# A minibinder for a DUF6879 protein from Pseudonocardia

A phenylalanine set between two prolines marks the binding site on this target, a DUF6879 domain-containing protein from Pseudonocardia. It lies in a loop beside a helical surface that mixes leucines with arginines. Every structure and outcome here is a computer's prediction of the interface, and none comes from an experiment.

Target sequence: MTPEDLDELYRTYEHSAFRLECRDVYAIPGEDPDFDAVLAHKPFPARTVDDDDWLANVHAQVGRGKYFGRVRLLGHPVTDYTRFQLLCYPRENIPAGEDVRILDRHWLAEGDDAWTRQDFWMFDERLVVLQHFDDEGHFLGVSQASDPAPYIAIRRRAVELSVPFDDYRLVPAPRSGVETPERAAS

Starting binder, 68 residues: MKFDTADEAFDYLREEFKDDPEIVELIDEVKELQRENPDKNYASLLGGKFAQLIYDRDGYWRLYYILD

Predicted starting complex, target first:
Amino acid sequence: MTPEDLDELYRTYEHSAFRLECRDVYAIPGEDPDFDAVLAHKPFPARTVDDDDWLANVHAQVGRGKYFGRVRLLGHPVTDYTRFQLLCYPRENIPAGEDVRILDRHWLAEGDDAWTRQDFWMFDERLVVLQHFDDEGHFLGVSQASDPAPYIAIRRRAVELSVPFDDYRLVPAPRSGVETPERAAS
Amino acid sequence: MKFDTADEAFDYLREEFKDDPEIVELIDEVKELQRENPDKNYASLLGGKFAQLIYDRDGYWRLYYILD
């Protein structure tokens, strides 16, 4: 399994592509003027299926009746990177047809920490590609899981605990250091 | 939140943040950009305590809160 094999799978999967997205920061290679606008608190326009290869592919696959989606683990405090994603999801990913769900880390139980830390893609409920990142969020490569069964269970649990993006309301961090879980009704 | 028009949504945002002139200025900037570019969908962070206004594909303007 290589990064190039994963890139091909985004187009060649048969019916379902799912991502568990775990990190608060992923390093952006090179320059990104939209992320720079986020850092500067300046307005920026949405990308579209006509000018972005990722969005064009999502639109094409969903238009063929395939599933393309993610559960986004949202850590606190919200980082500039995750603020950037939260600005992009409703304007870019969701209009392209991506099923974007939020799982707020405040909603996790004590035993949930380990399974919410491994980034992966799952294709067709059987092919699992683990993504590896360093502590700064730089991509290090991929590996294929030998047994998909644990990840099928993780996907099921993550979907169960998450809400669609449109049902999610971001809440401020608690002032006294006491965490109070809150979940938007779906 | 959903609004039938962009003006209603920007009016709601402006009232929400009326006591913060820096945020009101940013809201007015996004409103002007959106008016000048009706085919685009603009977003901005408004001092980190911000709401985002987005044209929904369902024919509504949708307001999202992104708060620190």
């Amino acid at each position: 399994m290589t990064p190039e094999d994963l890139d091909e799978l985004y187009r060649t999967y048969e019916h379902s592509a799912f991502r568990l997205e775990c990190r608060d920061v992923y390093a952006i290679p090179g320059e990104d003027p939209d992320f720079d606008a986020v850092l500067a608190h300046k307005p920026f326009p949405a990308r579209t299926v006509d000018d972005d290869d990722w969005l064009a592919n999502v639109h094409a696959q969903v238009g063929r009746g395939k599933y393309f989606g993610r559960v986004r683990l949202l850590g606190h405090p919200v980082t500039d990177y995750t603020r950037f994603q939260l600005l992009c999801y409703p304007r870019e990913n969701i209009p392209a047809g991506e099923d974007v769900r939020i799982l707020d880390r405040h909603w996790l139980a004590e035993g949930d920490d380990a399974w919410t830390r491994q980034d992966f893609w799952m294709f067709d409920e059987r092919l699992v590609v683990l993504q590896h990142f360093d502590d700064e969020g730089h991509f290090l490569g991929v590996s294929q899981a030998s047994d998909p069964a644990p990840y099928i269970a993780i996907r099921r649990r993550a979907v169960e605990l998450s809400v669609p993006f449109d049902d999610y309301r971001l809440v401020p961090a608690p002032r006294s250091g006491v965490e109070t879980p809150e979940r938007a009704a779906s | 939140m959903k609004f039938d028009t962009a003006d209603e949504a920007f009016d709601y945002l402006r009232e929400e943040f009326k006591d913060d002139p820096e945020i009101v200025e940013l809201i007015d900037e996004v409103k002007e950009l959106q008016r000048e570019n009706p085919d685009k969908n603009y977003a901005s962070l408004l001092g980190g305590k911000f709401a985002q206004l987005i044209y929904d594909r369902d024919g509504y303007w949708r307001l999202y809160y992104i708060l620190d």

The binder's second strand runs along that loop, with backbone hydrogen bonds from binder N41 to target A46 and from binder A43 to target F44. Its second helix covers target P43, while its third and fourth strands lie across target L86, L87, P90 and R91. The starting design is the first running best.

1. G47P+D56F+Y64H. Binder G47 and D56 make no lasting contact, while Y64 rests on target P90 and F165 and hydrogen-bonds to D166. The predicted effect on affinity is beneficial, and this becomes the running best. H64 keeps target F165 and bonds to the backbone of Y168, P47 grazes target H41, and F56 makes no lasting contact. Binder Y55 now meets target P90 and R91, and binder R57 pairs with target D166, though two contacts with target L87 lapse. Proline may stiffen the binder's loop, but no single mutation can take the credit.

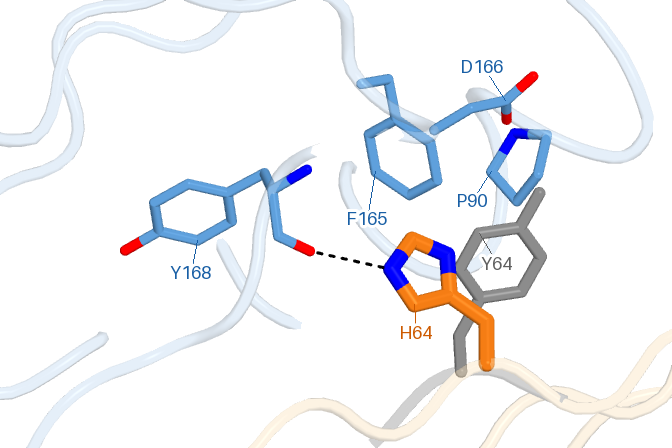
Y64H beside target P90, F165, D166 and Y168, with the old side chain gray, the new one orange and the target's residues blue. Only one of the repeated predictions is pictured each time, with dashes for its possible hydrogen bonds; the text follows the consensus of the predictions, so the two can differ.

2. Y42F+A43P+L53I. Binder Y42 spans target P43, F44 and P45, A43 bonds to the F44 backbone and touches R91, and L53 sits on L87 and P90. Against the running best, the variant's predicted binding is judged worse. The binder shifts, and F42 holds only target P43, although I53 adds target R91. Proline has no amide hydrogen to donate, which probably explains why the backbone bond to target F44 disappears.

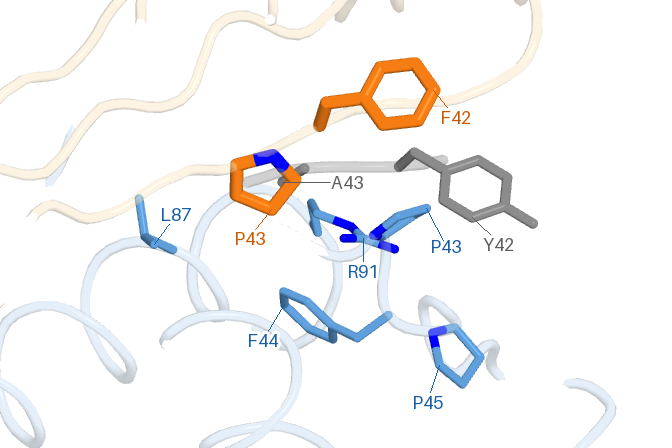
A43P and Y42F with target P43, F44, P45, L87 and R91.

3. N41W+A51I+R57V. Binder N41 hydrogen-bonds to target A46 and R91, and A51 brushes target L87. Binder R57 lies along target I94 and P95 and forms a salt bridge with D166. With these mutations, the binder may well bind far less avidly, the prediction suggests. It cannot be placed reliably, so there are no new contacts to read. Valine cannot supply arginine's reach or charge, and tryptophan may be too bulky for the loop.

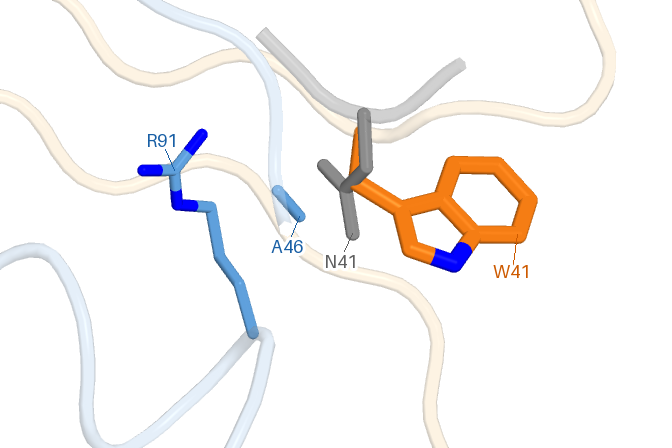
N41W next to target A46 and R91.

4. E29R+N41D+A43K. Binder E29 leans on target P43, while N41 and A43 make the backbone bonds to the target loop and both touch R91. The variant's predicted binding falls far short of the running best. Yet both bonds survive, D41 pairs with target R91, and K43 reaches target L87, C88 and E92, forming a salt bridge with the last. R29 only skims target P43, and binder R57 leaves target P95. The contacts hardly explain so large a drop, though partly burying new charges may cost more than the salt bridges repay.

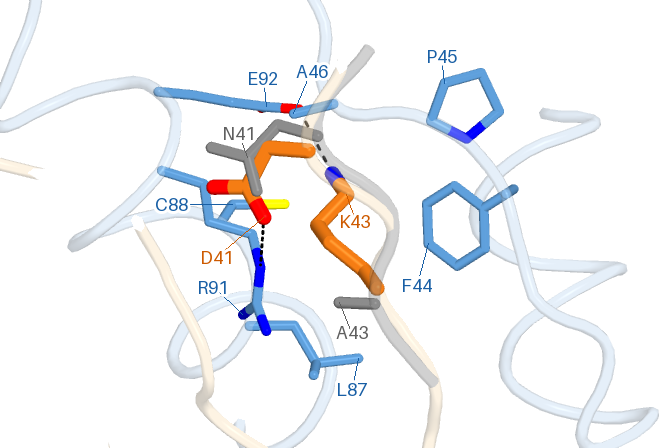
A43K and N41D among target F44, A46, L87, C88, R91 and E92.

5. Y42G+S44P+A51F. Binder Y42 covers target P43 through P45, S44 touches P43, and A51 lies at the edge of L87. The computed effect on affinity is strongly detrimental, and no convincing complex emerges. Glycine removes the ring that covers the target loop, and both glycine and proline are poor strand formers, so the pairing strand has probably lost its shape.

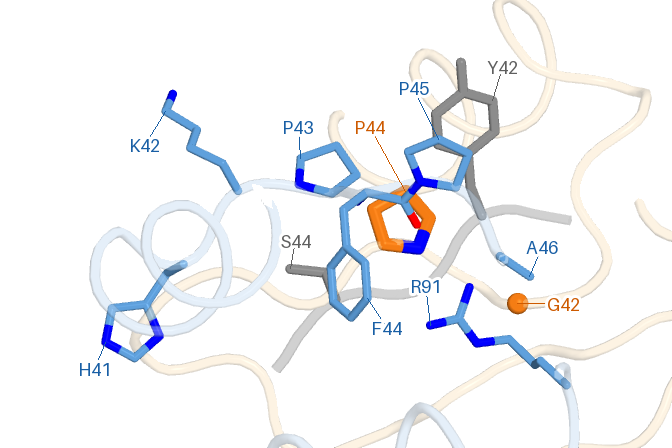
S44P and Y42G, laid onto the earlier design's pose, by target residues H41 through A46.

6. E29L+Y55S+D68E. Binder E29 contacts target P43, Y55 lies against P90 and R91, and the terminal D68 forms a salt bridge with R83. Predicted binding is judged far worse than the running best's, and the binder's position is uncertain. Glutamate preserves the charge at 68, so the more obvious loss is the tyrosine ring, whose flat face suits proline and arginine. The other two mutations are not cleared, however.

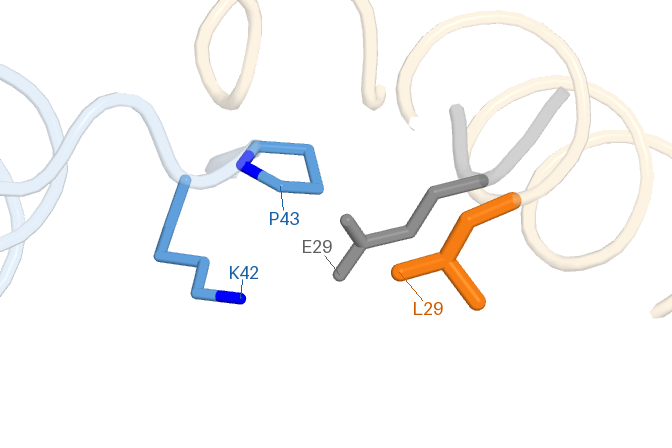
E29L, laid onto the earlier design's pose, near target K42 and P43.

7. A43K+L45E+L67W. Binder A43 pairs with target F44, L45 nestles among V38, L87 and R83, and L67 just reaches L170. This binder is expected to bind far less avidly, and it finds no dependable placement. Lysine at 43 still allowed a defined complex in variant 4, which points toward the other two mutations. The likelier culprit is E45, a carboxylate in a largely hydrophobic niche.

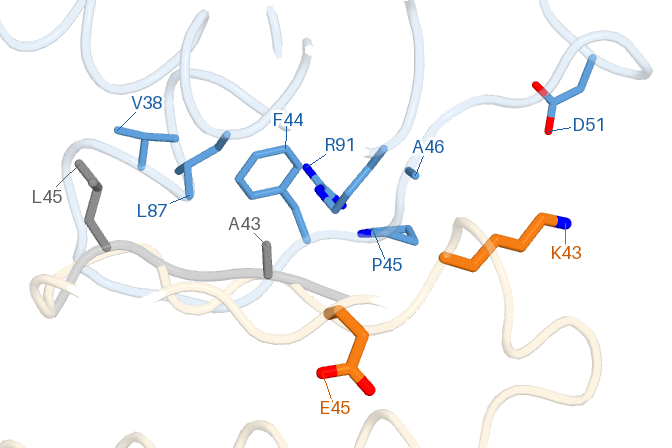
A43K and L45E, laid onto the earlier design's pose, with target V38, F44, L87 and R91.

8. S44P+R57F+L67A. Binder S44 touches target P43, R57 engages I94, P95 and D166, and L67 grazes L170. In the prediction, the variant underperforms the running best. F57 keeps target P95 but cannot form the salt bridge, and A67 still grazes target L170. Binder P44 makes no lasting contact, and its neighbor A43 loses the bond to target F44. As in variant 2, a proline in this strand seems to disturb the pairing.

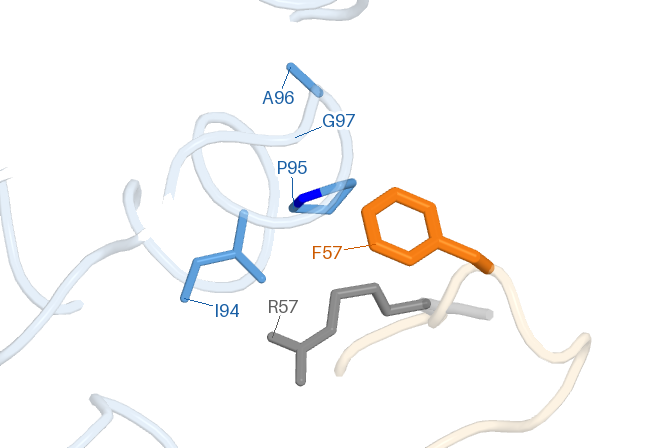
R57F near target I94 and P95, with the old binder laid onto the new pose.

9. A43I+Y55L+D68E. Binder A43 sits between target F44 and R91, Y55 covers P90 and R91, and D68 pairs with R83. The expected effect on affinity is severely detrimental, with no trustworthy model of the complex. Branched isoleucine may crowd the loop, and leucine lacks tyrosine's flat face. D68E again accompanies a mutation at 55, so its own effect remains unknown.

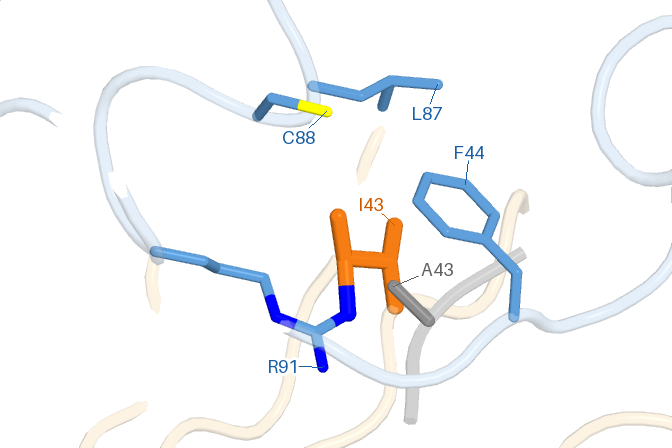
A43I amid target F44, L87, C88 and R91.

10. K49F+Y55F+R57Y. Binder K49 has no regular partner, while Y55 and R57 together cover target P90, R91, I94, P95 and D166. Compared with the running best, modelled binding is far worse, and the binder has no settled position. Position 55 loses only a hydroxyl, while 57 loses its charge. Since an aromatic at 57 still gave a defined complex in variant 8, the missing hydroxyl or the new ring at 49 may also matter.

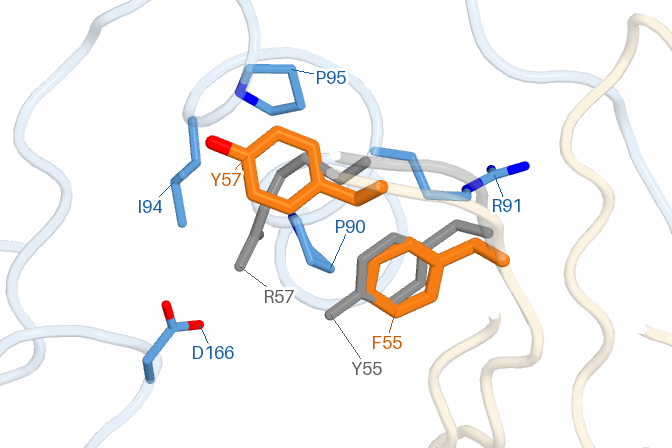
R57Y and Y55F facing target P90, R91, I94, P95 and D166.

11. L33A+L45F+L53F. These three binder leucines contact, in order, target P43, the niche of V38, R83 and L87, and the surface of L87 and P90. The binder is predicted to hold the target far less avidly, and its placement becomes unreliable. Two phenylalanines may overfill the space around target L87 while alanine uncovers P43. Hydrophobicity alone appears insufficient without the matching size.

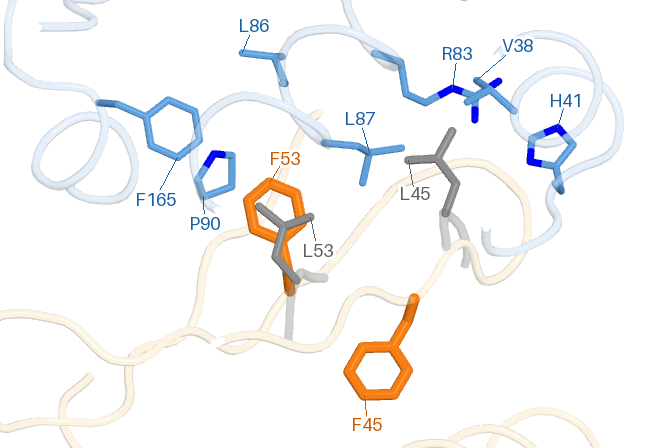
L53F and L45F with target V38, H41, R83, L86, L87 and P90.

12. N41F+Y42D+H64A. Binder N41 and Y42 hold target P43 through A46, N41 also meets R91, and H64 contacts F165 and Y168. Computed binding trails the running best by a wide margin. The binder moves, F41 and A64 have no lasting partners, and D42 turns to target R91. Binder E29, V30 and L33 all leave target P43. A new salt bridge from binder E16 to target R169 apparently cannot make up for releasing the loop.

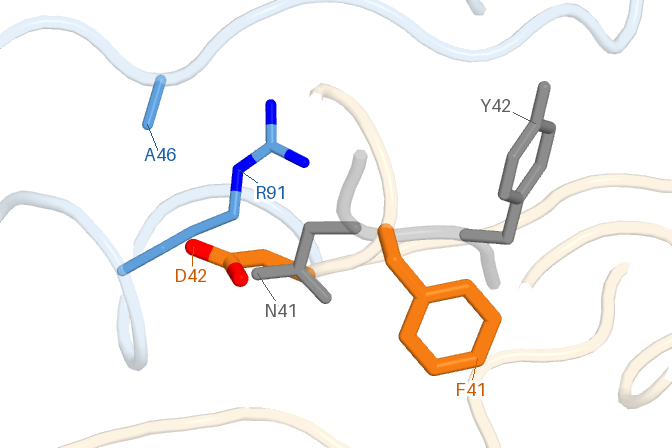
Y42D and N41F near target A46 and R91, with the old binder laid onto the new pose.

13. E29T+R57Q+L67Y. Binder E29 rests on target P43, R57 spans I94, P95 and D166, and L67 lightly touches L170. The predicted effect on affinity is detrimental. In a shifted complex, T29 loses target P43, Q57 only brushes P90 and P95, and Y67 finds P172. Binder H64 also loses both its partners. Neutral glutamine cannot replace the salt bridge, which may have helped hold this end of the sheet in place.

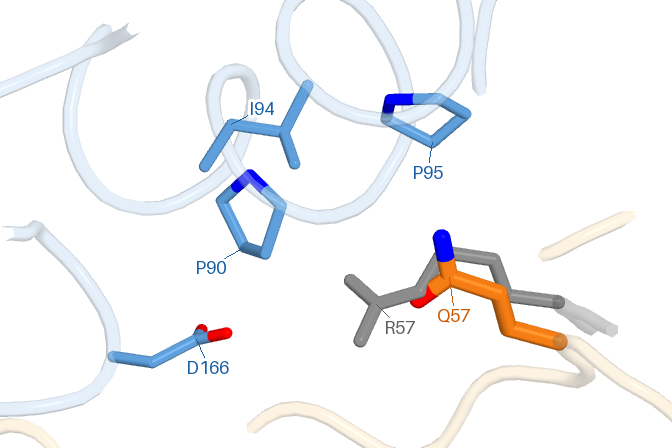
R57Q alongside target P90, I94, P95 and D166.

14. L33T+L46Y+Y55H. Binder L33 covers target P43, L46 skims H41, and Y55 lies on P90 and R91. The variant's binding is predicted to be far worse, and no credible arrangement is found. Threonine offers less nonpolar surface and suits a helix poorly, and histidine is a smaller, more polar ring. All four replacements of Y55 so far give this same result, though none is tested alone.

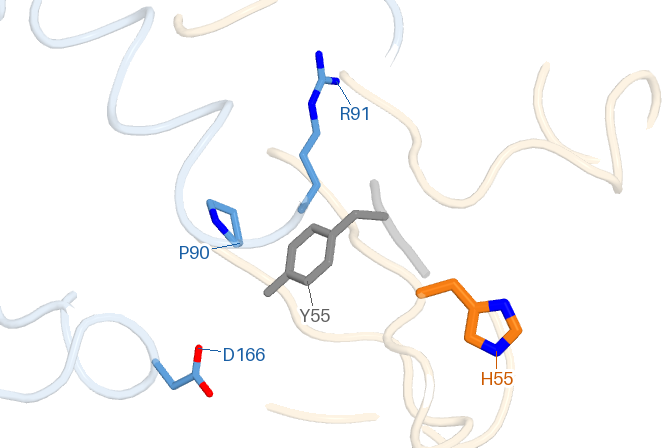
Y55H with target P90, R91 and D166.

15. Q52L+L53V+R57K. Binder Q52 grazes target L87, L53 contacts L87 and P90, and R57 engages I94, P95 and D166. With these changes, the binder is expected to bind less avidly. L52 still only grazes target L87, and V53 adds R91. K57 keeps the salt bridge but loses target I94 and P95, and binder H64 loses its hydrogen bond. Arginine's broad end group may therefore contribute packing as well as charge.

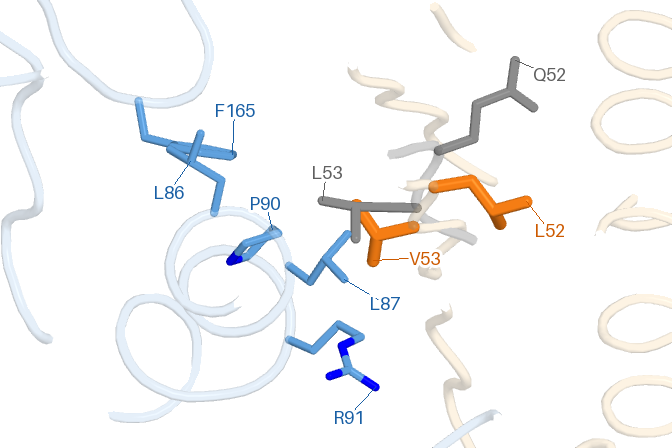
L53V and Q52L near target L86, L87, P90 and R91.

16. L33I+N41S+R57D. Binder L33 touches target P43, N41 bonds to A46 and R91, and R57 pairs with D166. Modelled binding greatly underperforms the running best, and the binder's location is unresolved. Aspartate at 57 would face target D166 with like charge, a plausible source of repulsion, although the two milder mutations may contribute.

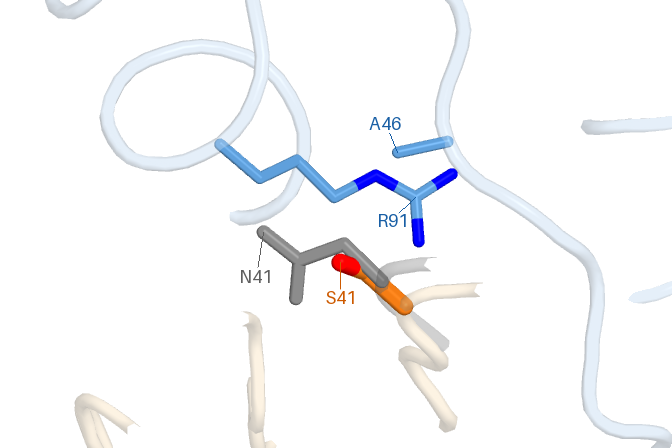
N41S beside target A46 and R91.

17. L26Y+A43Y+L53I. Binder L26 brushes target H41 and P43, A43 pairs with F44, and L53 sits on L87 and P90. The computed effect on affinity is strongly detrimental, leaving no reliable complex. Isoleucine at 53 was compatible with a defined complex in variant 2, so suspicion falls on the tyrosines, either of which could crowd the target loop.

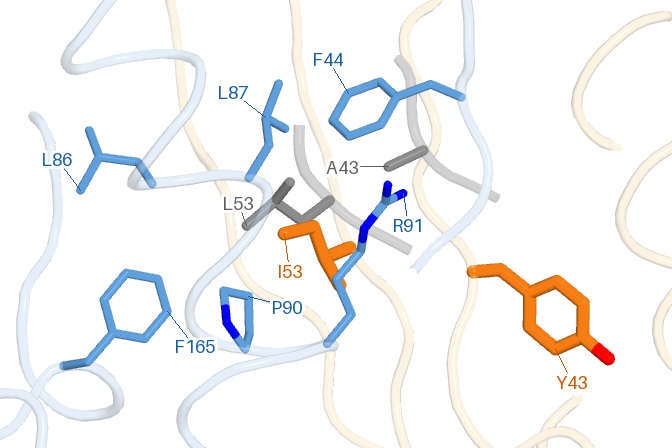
L53I and A43Y with target F44, L86, L87, P90 and R91.

18. E36K+L53T+H64Y. Binder E36 has no regular contact, L53 lies on target L87 and P90, and H64 touches F165 and bonds to the Y168 backbone. Predicted binding is judged far better, and this becomes the running best. T53 contacts target L87 and R91, the restored Y64 covers L86 and F165, and K36 makes no lasting contact. Binder A43 trades target R91 for packing against F44 and L87, and binder G48 gains a backbone hydrogen bond to target D80. A smaller residue at 53 may let the sheet settle and leave room for tyrosine, though the three mutations are never separated. The reversion also suggests that histidine was not essential to the gain in variant 1.

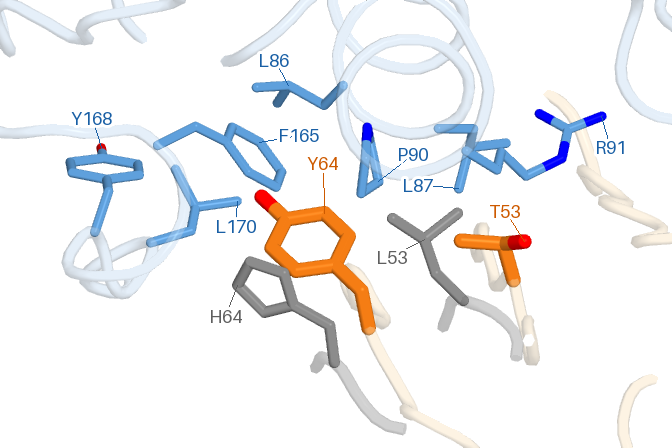
H64Y and L53T among target L86, L87, P90, R91, F165, Y168 and L170.

Variant 18 is the best design overall, with a confidently modelled interface and far better predicted binding than the start. It carries E36K, G47P, L53T and D56F.

Final binder: MKFDTADEAFDYLREEFKDDPEIVELIDEVKELQRKNPDKNYASLLPGKFAQTIYFRDGYWRLYYILD

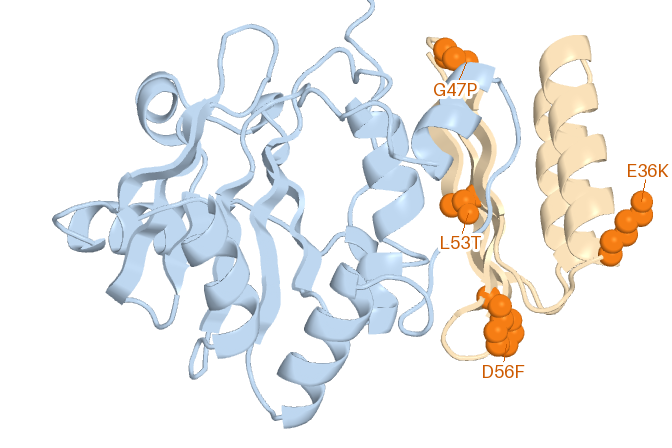
The final complex, with the target pale blue, the binder pale orange and the side chains that differ from the start as orange spheres.

The predictions favor a binder that pairs its backbone with target F44 and A46. That means keeping binder N41, an aromatic Y42 over target F44 and P45, and a small A43, with binder E29, V30 and L33 covering target P43. Around target L87 they favor moderate size: leucine at binder 45, alanine at 51 and, in the company of Y64, threonine at 53. Binder P47 and G48 meet target H41 and D80.

Further along the sheet, the favored design puts Y55 against target P90 and R91, and R57 where it can both touch target P95 and pair with D166. Binder Y64 and I66 cover target L86, F165 and L170, and binder D68 pairs with target R83. The predictions argue against proline or glycine at binder 42 to 44, charge at 45, extra bulk at 41, 43 or 45, and replacing Y55 or R57. Because the mutations all come in threes, these preferences are inferred from recurring patterns, and added contacts alone are no assurance of better predicted binding.